# Antibody recognition of a bacterial ArsR-type helix-turn-helix protein

## The binding surface

The binder covers a patch of helices and loops on a bacterial HTH ArsR-type domain-containing protein, where acidic and basic side chains lie among amides and nonpolar groups. The binder is an antibody Fv, with heavy (HC) and light (LC) chains each numbered sequentially. All structures and binding effects described here come from computation, and none has been measured.

Target sequence: MSLPHPNLDQISLANVLSVLGDQTRLAIVGYLACNEGLAVSCGQFSEFGSKTNLSYHLAKLREAGITHTEVAGTSRLISLRRADLDSRFPGLLDSIITAAQELPALERLRDEA

Starting design: VH: QVQLQESGPGLVKPSETLSLTCTVSGFSIKSGQIHWVRQAPGKGLEWLGVINHEGQTKYNTPFTSRLTISVDTSKNQFSLKLSSVTAADTAVYYCARGYQRYFDHWGQGTLVTVSS VL: EIVLTQSPDFQSVTPKEKVTITCRASQSVSRYLHWYQQKPDQSPKLLIKHASTLESGIPSRFSGSGSGTDFTLTINSLEAEDAATYYCQQSYSSLRTFGQGTKLEIK

Folding the sequences together gives this model.
Amino acid sequence: MSLPHPNLDQISLANVLSVLGDQTRLAIVGYLACNEGLAVSCGQFSEFGSKTNLSYHLAKLREAGITHTEVAGTSRLISLRRADLDSRFPGLLDSIITAAQELPALERLRDEA
Amino acid sequence: QVQLQESGPGLVKPSETLSLTCTVSGFSIKSGQIHWVRQAPGKGLEWLGVINHEGQTKYNTPFTSRLTISVDTSKNQFSLKLSSVTAADTAVYYCARGYQRYFDHWGQGTLVTVSS
Amino acid sequence: EIVLTQSPDFQSVTPKEKVTITCRASQSVSRYLHWYQQKPDQSPKLLIKHASTLESGIPSRFSGSGSGTDFTLTINSLEAEDAATYYCQQSYSSLRTFGQGTKLEIK
Repeated sequence: MSLPHPNLDQISLANVLSVLGDQTRLAIVGYLACNEGLAVSCGQFSEFGSKTNLSYHLAKLREAGITHTEVAGTSRLISLRRADLDSRFPGLLDSIITAAQELPALERLRDEA
Repeated sequence: QVQLQESGPGLVKPSETLSLTCTVSGFSIKSGQIHWVRQAPGKGLEWLGVINHEGQTKYNTPFTSRLTISVDTSKNQFSLKLSSVTAADTAVYYCARGYQRYFDHWGQGTLVTVSS
Repeated sequence: EIVLTQSPDFQSVTPKEKVTITCRASQSVSRYLHWYQQKPDQSPKLLIKHASTLESGIPSRFSGSGSGTDFTLTINSLEAEDAATYYCQQSYSSLRTFGQGTKLEIK
């Protein structure tokens, strides 16, 4: 059973900006930007919030077309739809990720060792 | 500041295993990827593979049977092992941090010579 | 595998001249092409990311352009310190690849 994702032409700027107007979702996007090309499971976001809250945020990102969720057995693999977002809104994702890296929550995760 | 440092033996005998370590500092390994890249003397750059802090990897196709990349998060260390080496594996080996699909920081590199 | 072919392989250039290096991908890599400079006995250094964005601390005489399959690195008013080998690298695929390199020497 696959999860619903919007088609490329269904991704709207207003919805993307609305969904990214949340500190947890910005932190998730920033983490994904550091892991592109690898399979990132939803369990890797445990430091961003509760399982219930994370499930909500991941669904919002997916429904806006910012992320893709692939169901692989018992795992859900999350990735940025970078090519689609770059095609629709050139430069937008890069600007948001760069700005988001100055946020305290994301900054603290990046400094954890 | 982000720092990466490769280390390991400079000489490895043919058919044995090349083993290297990349020690990182100045960033959280939880929010980055480490790539391994090599360069044979006088030749270009060759991407070997990538790993993140969870131990998830991707290897360049020619190396899938011989290459192992691993991480020890308690030591901020990443390791590369390349088995069954030949003279063709003589190269400078680099580790580099992947960020937003590009390599923004590189180690100084370490030369490994494969010779009898 | 996405093959990156750089041109030229080698160029001997005079200071203050404009230098153009090209990189052609065997298939579209969108804008996920990056340029690195490697001076003799040094590690590569990122110059240009995502086709055209200059990395912090890199002189403005360097610029990049292109999308899809054809990309260009330009050095306006070459300086002696720019003698190096230049590599393009694509990250459209999870299997990253590099071009074969372009060596610039100063006359």

Each design is made from, and compared with, the best design so far, called the template. Residues labelled HC or LC belong to the antibody.

## Light-chain contacts

LC Ser94→Thr, in CDR-L3, is predicted to be neutral and is not retained. Both residues rest against target Gly37, so the added methyl finds no new partner. Elsewhere, HC Lys30 gains packing with target Glu47, while LC Arg96 loses its hydrogen bond to the target Glu36 backbone.

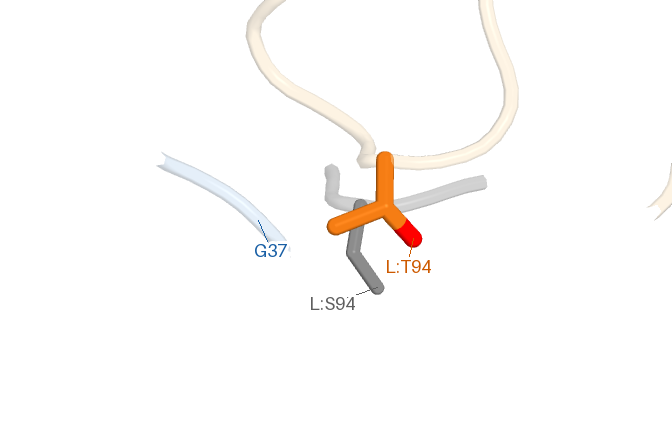
LC Ser94→Thr beside target Gly37, with the old side chain gray, the new one orange and the target blue. The close-ups each come from a single predicted structure, whose polar contacts are dashed; the description keeps to bonds found in a majority of the models.

LC Tyr32→Ser, in CDR-L1, is about equivalent by the score, and the template stands. Tyrosine lies against target Arg82 and hydrogen-bonds to target Asp86, whereas serine only grazes the arginine. New contacts elsewhere, including those between HC Tyr99 and target Arg110, may offset the loss.

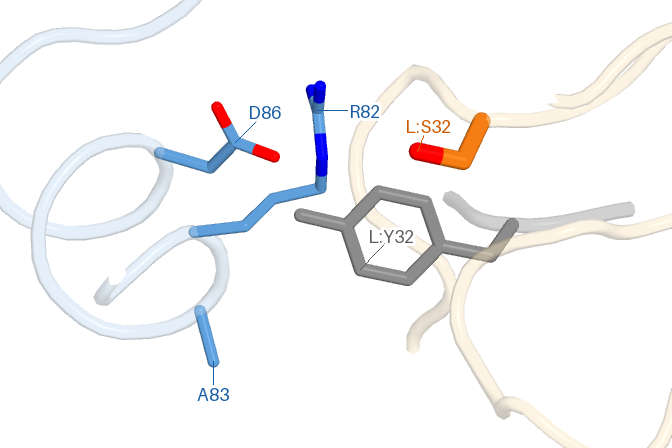
LC Tyr32→Ser with target Arg82, Ala83 and Asp86.

## The heavy-chain loops and their neighbours

For HC His53→Val + HC Gln100→Val, the predicted effect is negative. In the template, the CDR-H2 histidine meets target Tyr31, while the CDR-H3 glutamine contacts target Ile97 and hydrogen-bonds to target Arg82 and, backbone to backbone, Ala33. Valine cannot supply side-chain hydrogen bonds, but the design has no reliable pose, and neither mutation can be blamed alone.

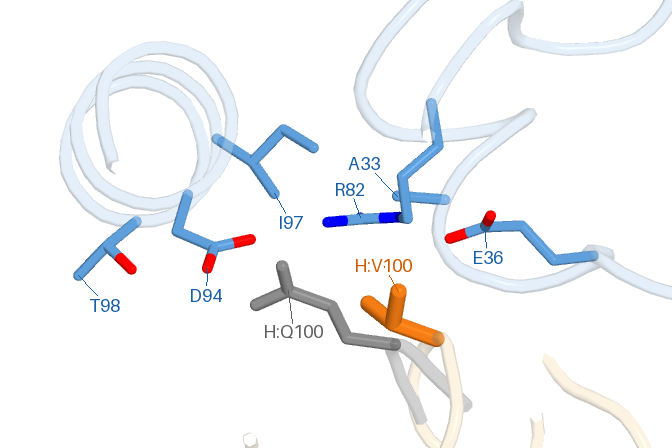
HC Gln100→Val overlaid on the template's pose, with target Ala33, Arg82 and Ile97.

HC Gln33→Arg + LC Tyr32→Asp is predicted to diminish binding greatly. The original CDR-H1 glutamine fits against target Cys34, Asn35 and Leu38 and hydrogen-bonds to the target Glu36 backbone. Arginine might crowd this stretch, and aspartate might repel the tyrosine's former partner, target Asp86. Both ideas are tentative, since the mutations come together and the resulting pose is uncertain.

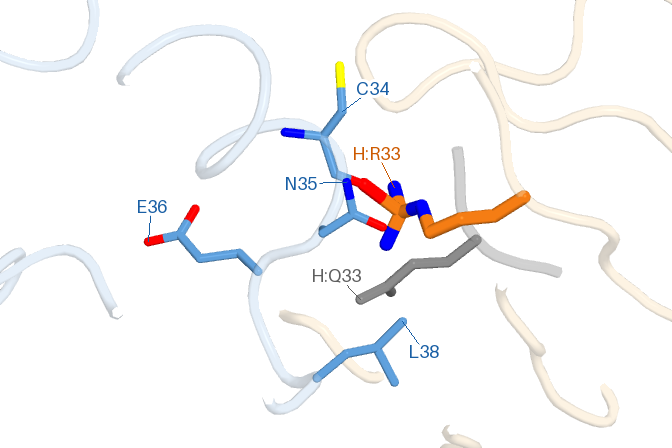
HC Gln33→Arg with target Cys34, Asn35, Glu36 and Leu38.

HC Ser28→Asp, in CDR-H1, is predicted to be deleterious. Serine hydrogen-bonds to the backbone of target Leu109 and Arg110 and lies alongside target Asp111 and Glu112. Another carboxylate could be repelled by this acidic tail, although the model cannot place the mutant with confidence.

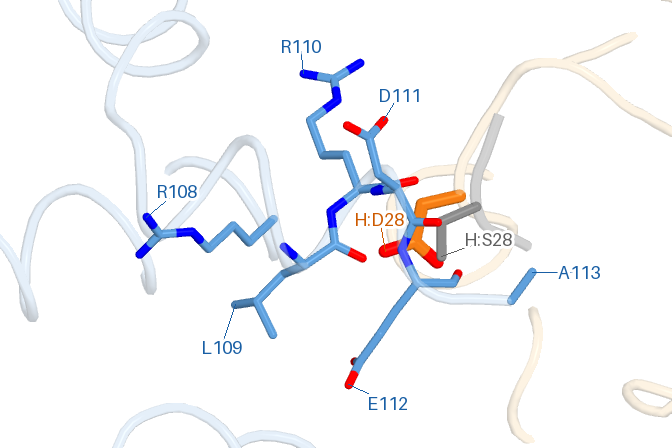
HC Ser28→Asp overlaid on the template's pose, with target Arg108 through Ala113.

## CDR-H2 opposite target Gln44

With HC Glu54→Ala, the modelled interface improves, and this design becomes the template. Alanine preserves the contact with target Gln44, and neighbouring HC His53 gains a hydrogen bond to target Tyr31. A methyl group apparently suffices here, perhaps sparing the cost of partly burying a charge.

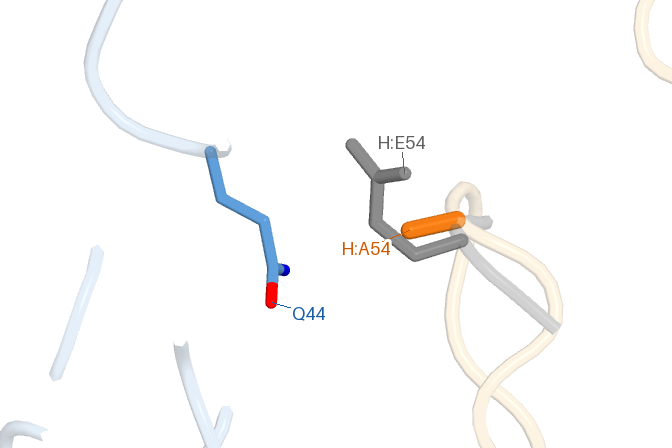
HC Glu54→Ala beside target Gln44.

HC Ala54→Ile is inferior by the score. Isoleucine still touches target Gln44, but the bond from HC His53 to target Tyr31 disappears, as does a salt bridge from LC Arg31 to target Asp94. Since alanine outperforms both glutamate and isoleucine, small size seems more useful than hydrophobicity alone.

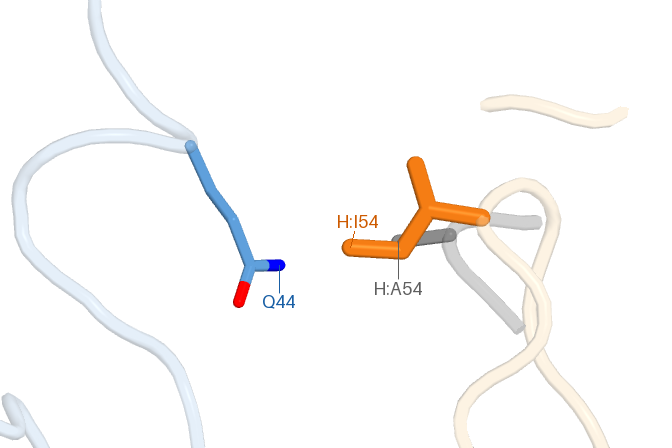
HC Ala54→Ile beside target Gln44.

## CDR-L1 and CDR-H3 against the target helices

LC Arg31→Gly is predicted to diminish binding. This CDR-L1 arginine forms salt bridges with target Asp86 and Asp94, while glycine keeps no lasting contact. Those attractions appear to outweigh the arginine's proximity to the like charge of target Arg82.

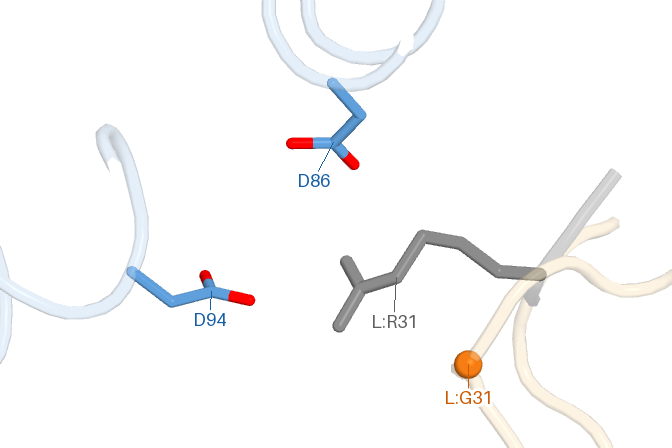
LC Arg31→Gly with target Asp86 and Asp94.

After HC Tyr99→Glu, in CDR-H3, the modelled interface deteriorates. Ring packing against target Cys34 and Gln101 gives way to a salt bridge with target Arg110, and HC Gln100 loses its backbone hydrogen bond to target Ala33. The new charge pair seems insufficient to replace that close fit.

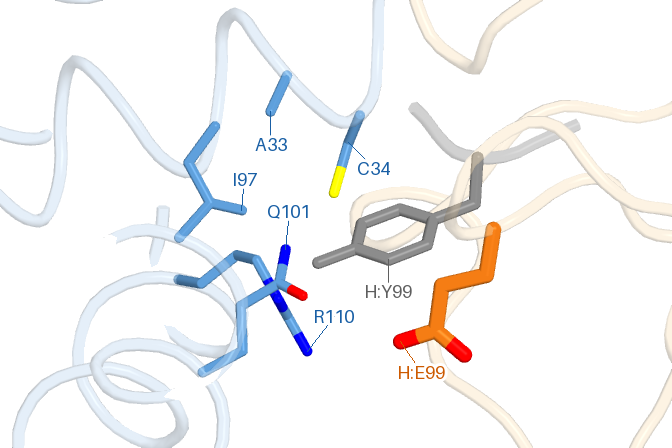
HC Tyr99→Glu with target Cys34, Gln101 and Arg110.

The predicted effect of LC Arg31→Ser is negative. In place of the salt bridges to target Asp86 and Asp94, serine makes only glancing contact with the former. LC Tyr32 and LC His50 also lose their hydrogen bonds to these aspartates. Together with the glycine result, this suggests a need for reach and positive charge.

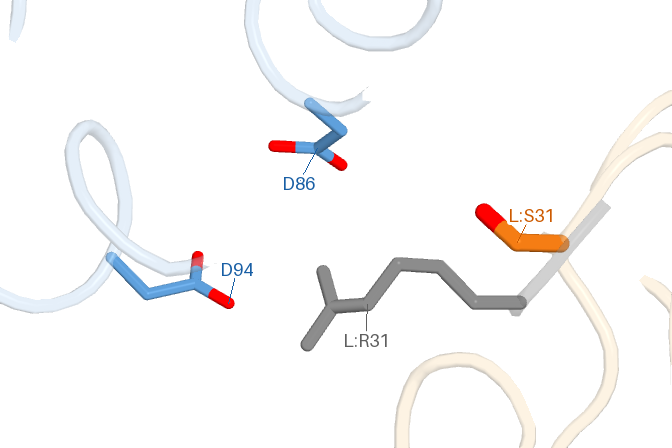
LC Arg31→Ser with target Asp86 and Asp94.

HC Tyr99→Gln is predicted to be deleterious. Glutamine scarcely reaches target Cys34 and Gln101, the ring's packing partners. HC Gln100 gains contact with target Gln101 but again loses its backbone bond to target Ala33. Because this replacement is uncharged, loss of the ring is a likelier common explanation than glutamate's charge.

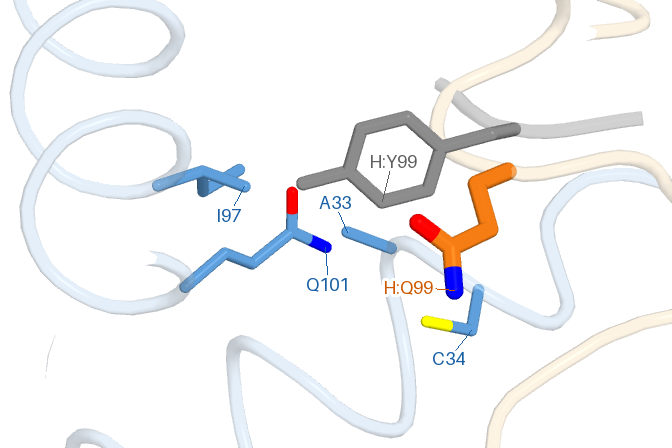
HC Tyr99→Gln with target Ala33, Cys34, Ile97 and Gln101.

HC Tyr99→Phe is predicted to boost binding and joins HC Ala54 in the template. Phenylalanine keeps the contacts with target Cys34 and Gln101 and adds target Ile97, while HC Gln100 gains a hydrogen bond to target Thr98. Removing the hydroxyl may let the ring settle more closely against nonpolar surface.

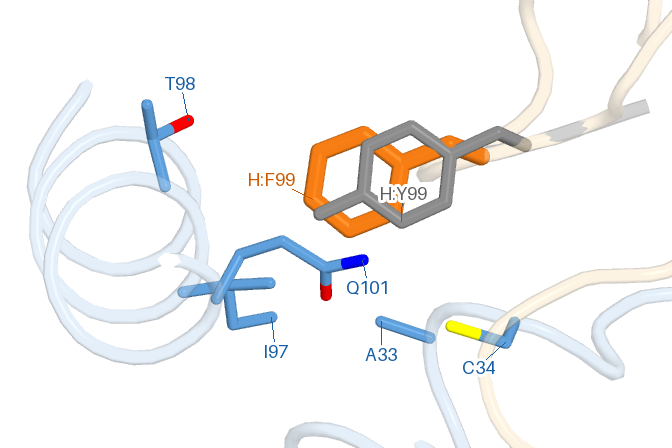
HC Tyr99→Phe with target Cys34, Ile97, Thr98 and Gln101.

With HC Phe99→Asn, the modelled interface deteriorates sharply. Asparagine hydrogen-bonds to target Gln101 but gives up the packing against target Cys34, Ile97 and Gln101. HC Gln100 also loses its bonds to target Ala33 and Arg82, and LC Arg96 its bond to target Glu36. The ring may therefore help position the surrounding loops.

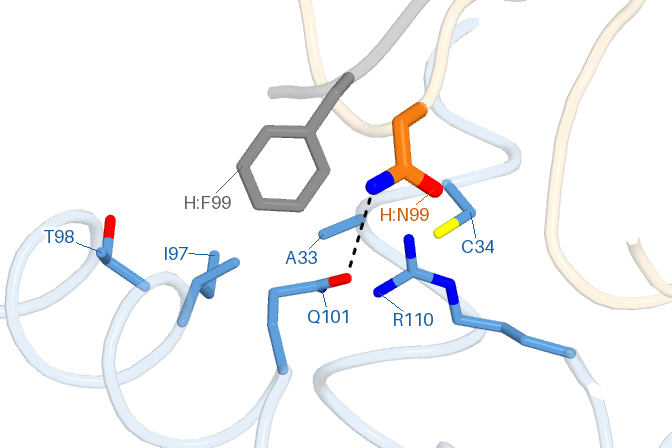
HC Phe99→Asn with target Ala33, Cys34, Ile97 and Gln101.

HC Phe99→Thr is inferior to the template by the score. Threonine likewise trades the ring's packing for a hydrogen bond to target Gln101. The surrounding contacts survive, which may explain why the penalty is smaller than for asparagine.

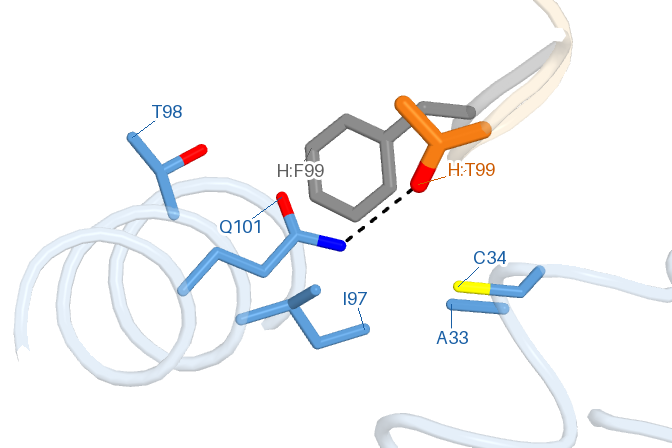
HC Phe99→Thr with target Cys34, Ile97 and Gln101.

LC Tyr32→Asn is predicted to be strongly deleterious. Asparagine only brushes the tyrosine's partners, target Arg82 and Asp86. Hydrogen bonds also vanish from HC Gln100 to target Ala33 and Arg82, and from LC Arg96 to target Glu36. Serine was tolerated in an earlier template, so ring loss alone is an incomplete explanation; the particular replacement or the changed background may matter.

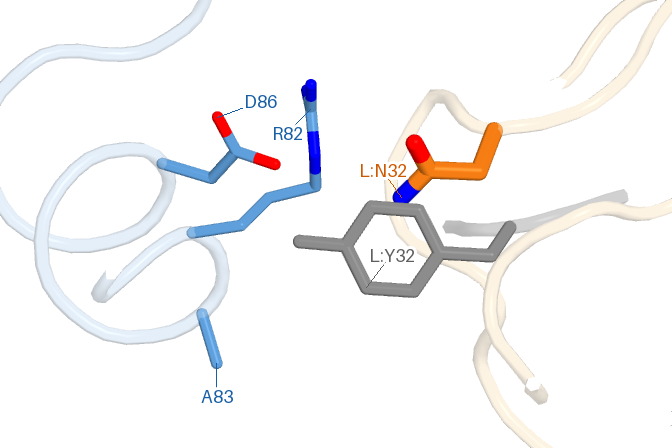
LC Tyr32→Asn with target Arg82, Ala83 and Asp86.

## CDR-H1 and CDR-L3

HC Gln33→Ser + LC Tyr92→Gly is predicted to be beneficial, and both mutations are retained. The glutamine lies against target Cys34 and hydrogen-bonds to the backbone of target Cys34 and Glu36; serine keeps only a bond to the cysteine's backbone. LC position 92 has no persistent target contact before or after. The contacts do not explain the gain, and neither mutation can be credited separately.

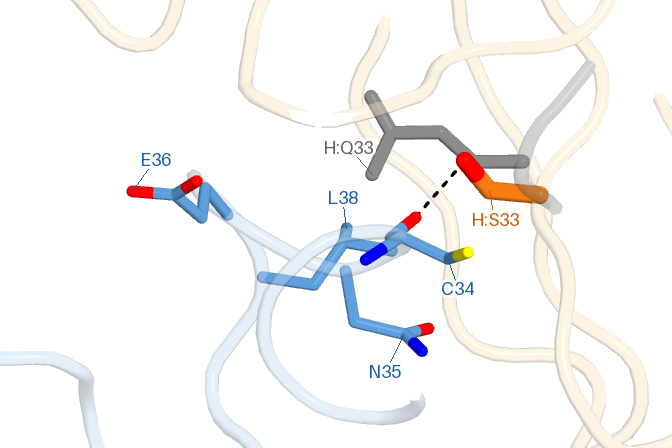
HC Gln33→Ser with target Cys34, Asn35, Glu36 and Leu38.

## The interface as a whole

The best design overall carries HC Gln33→Ser + HC Glu54→Ala + HC Tyr99→Phe + LC Tyr92→Gly. It is far superior to the starting design by the score, and its interface is predicted with confidence.

Final design: VH: QVQLQESGPGLVKPSETLSLTCTVSGFSIKSGSIHWVRQAPGKGLEWLGVINHAGQTKYNTPFTSRLTISVDTSKNQFSLKLSSVTAADTAVYYCARGFQRYFDHWGQGTLVTVSS VL: EIVLTQSPDFQSVTPKEKVTITCRASQSVSRYLHWYQQKPDQSPKLLIKHASTLESGIPSRFSGSGSGTDFTLTINSLEAEDAATYYCQQSGSSLRTFGQGTKLEIK

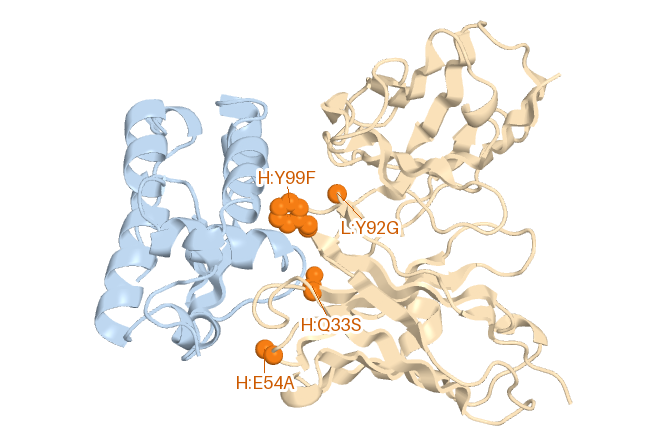
The final complex, with the target pale blue, the binder pale orange and side chains that differ from the start as orange spheres.

In this model, CDR-H3 carries much of the interface. HC Phe99 lies against target Ile97 and Gln101, HC Gln100 hydrogen-bonds to target Ala33, Arg82, Asp94 and Thr98, and HC Arg101 pairs with target Glu36. CDR-H2 covers target Tyr31, Asn35, Leu38 and Gln44, while HC Lys30 pairs with target Glu47. LC Tyr32 and LC His50 hydrogen-bond to target Asp86 and Asp94, respectively.

The predictions favor a nonpolar aromatic ring at HC 99 and a small side chain at HC 54. They support arginine at LC 31, although its salt bridges are not among the final model's contacts, and keeping tyrosine at LC 32, where serine was also tolerated. Serine at HC 33 and glycine at LC 92 are favored as a pair.

The predictions disfavor polar, nonaromatic residues at HC 99, even when these add a hydrogen bond or salt bridge. They also weigh against bulk at HC 54, aspartate at HC 28, small residues at LC 31 and asparagine at LC 32. Valines at HC 53 and HC 100, and arginine at HC 33 with aspartate at LC 32, are disfavored as combinations, with their individual effects unresolved.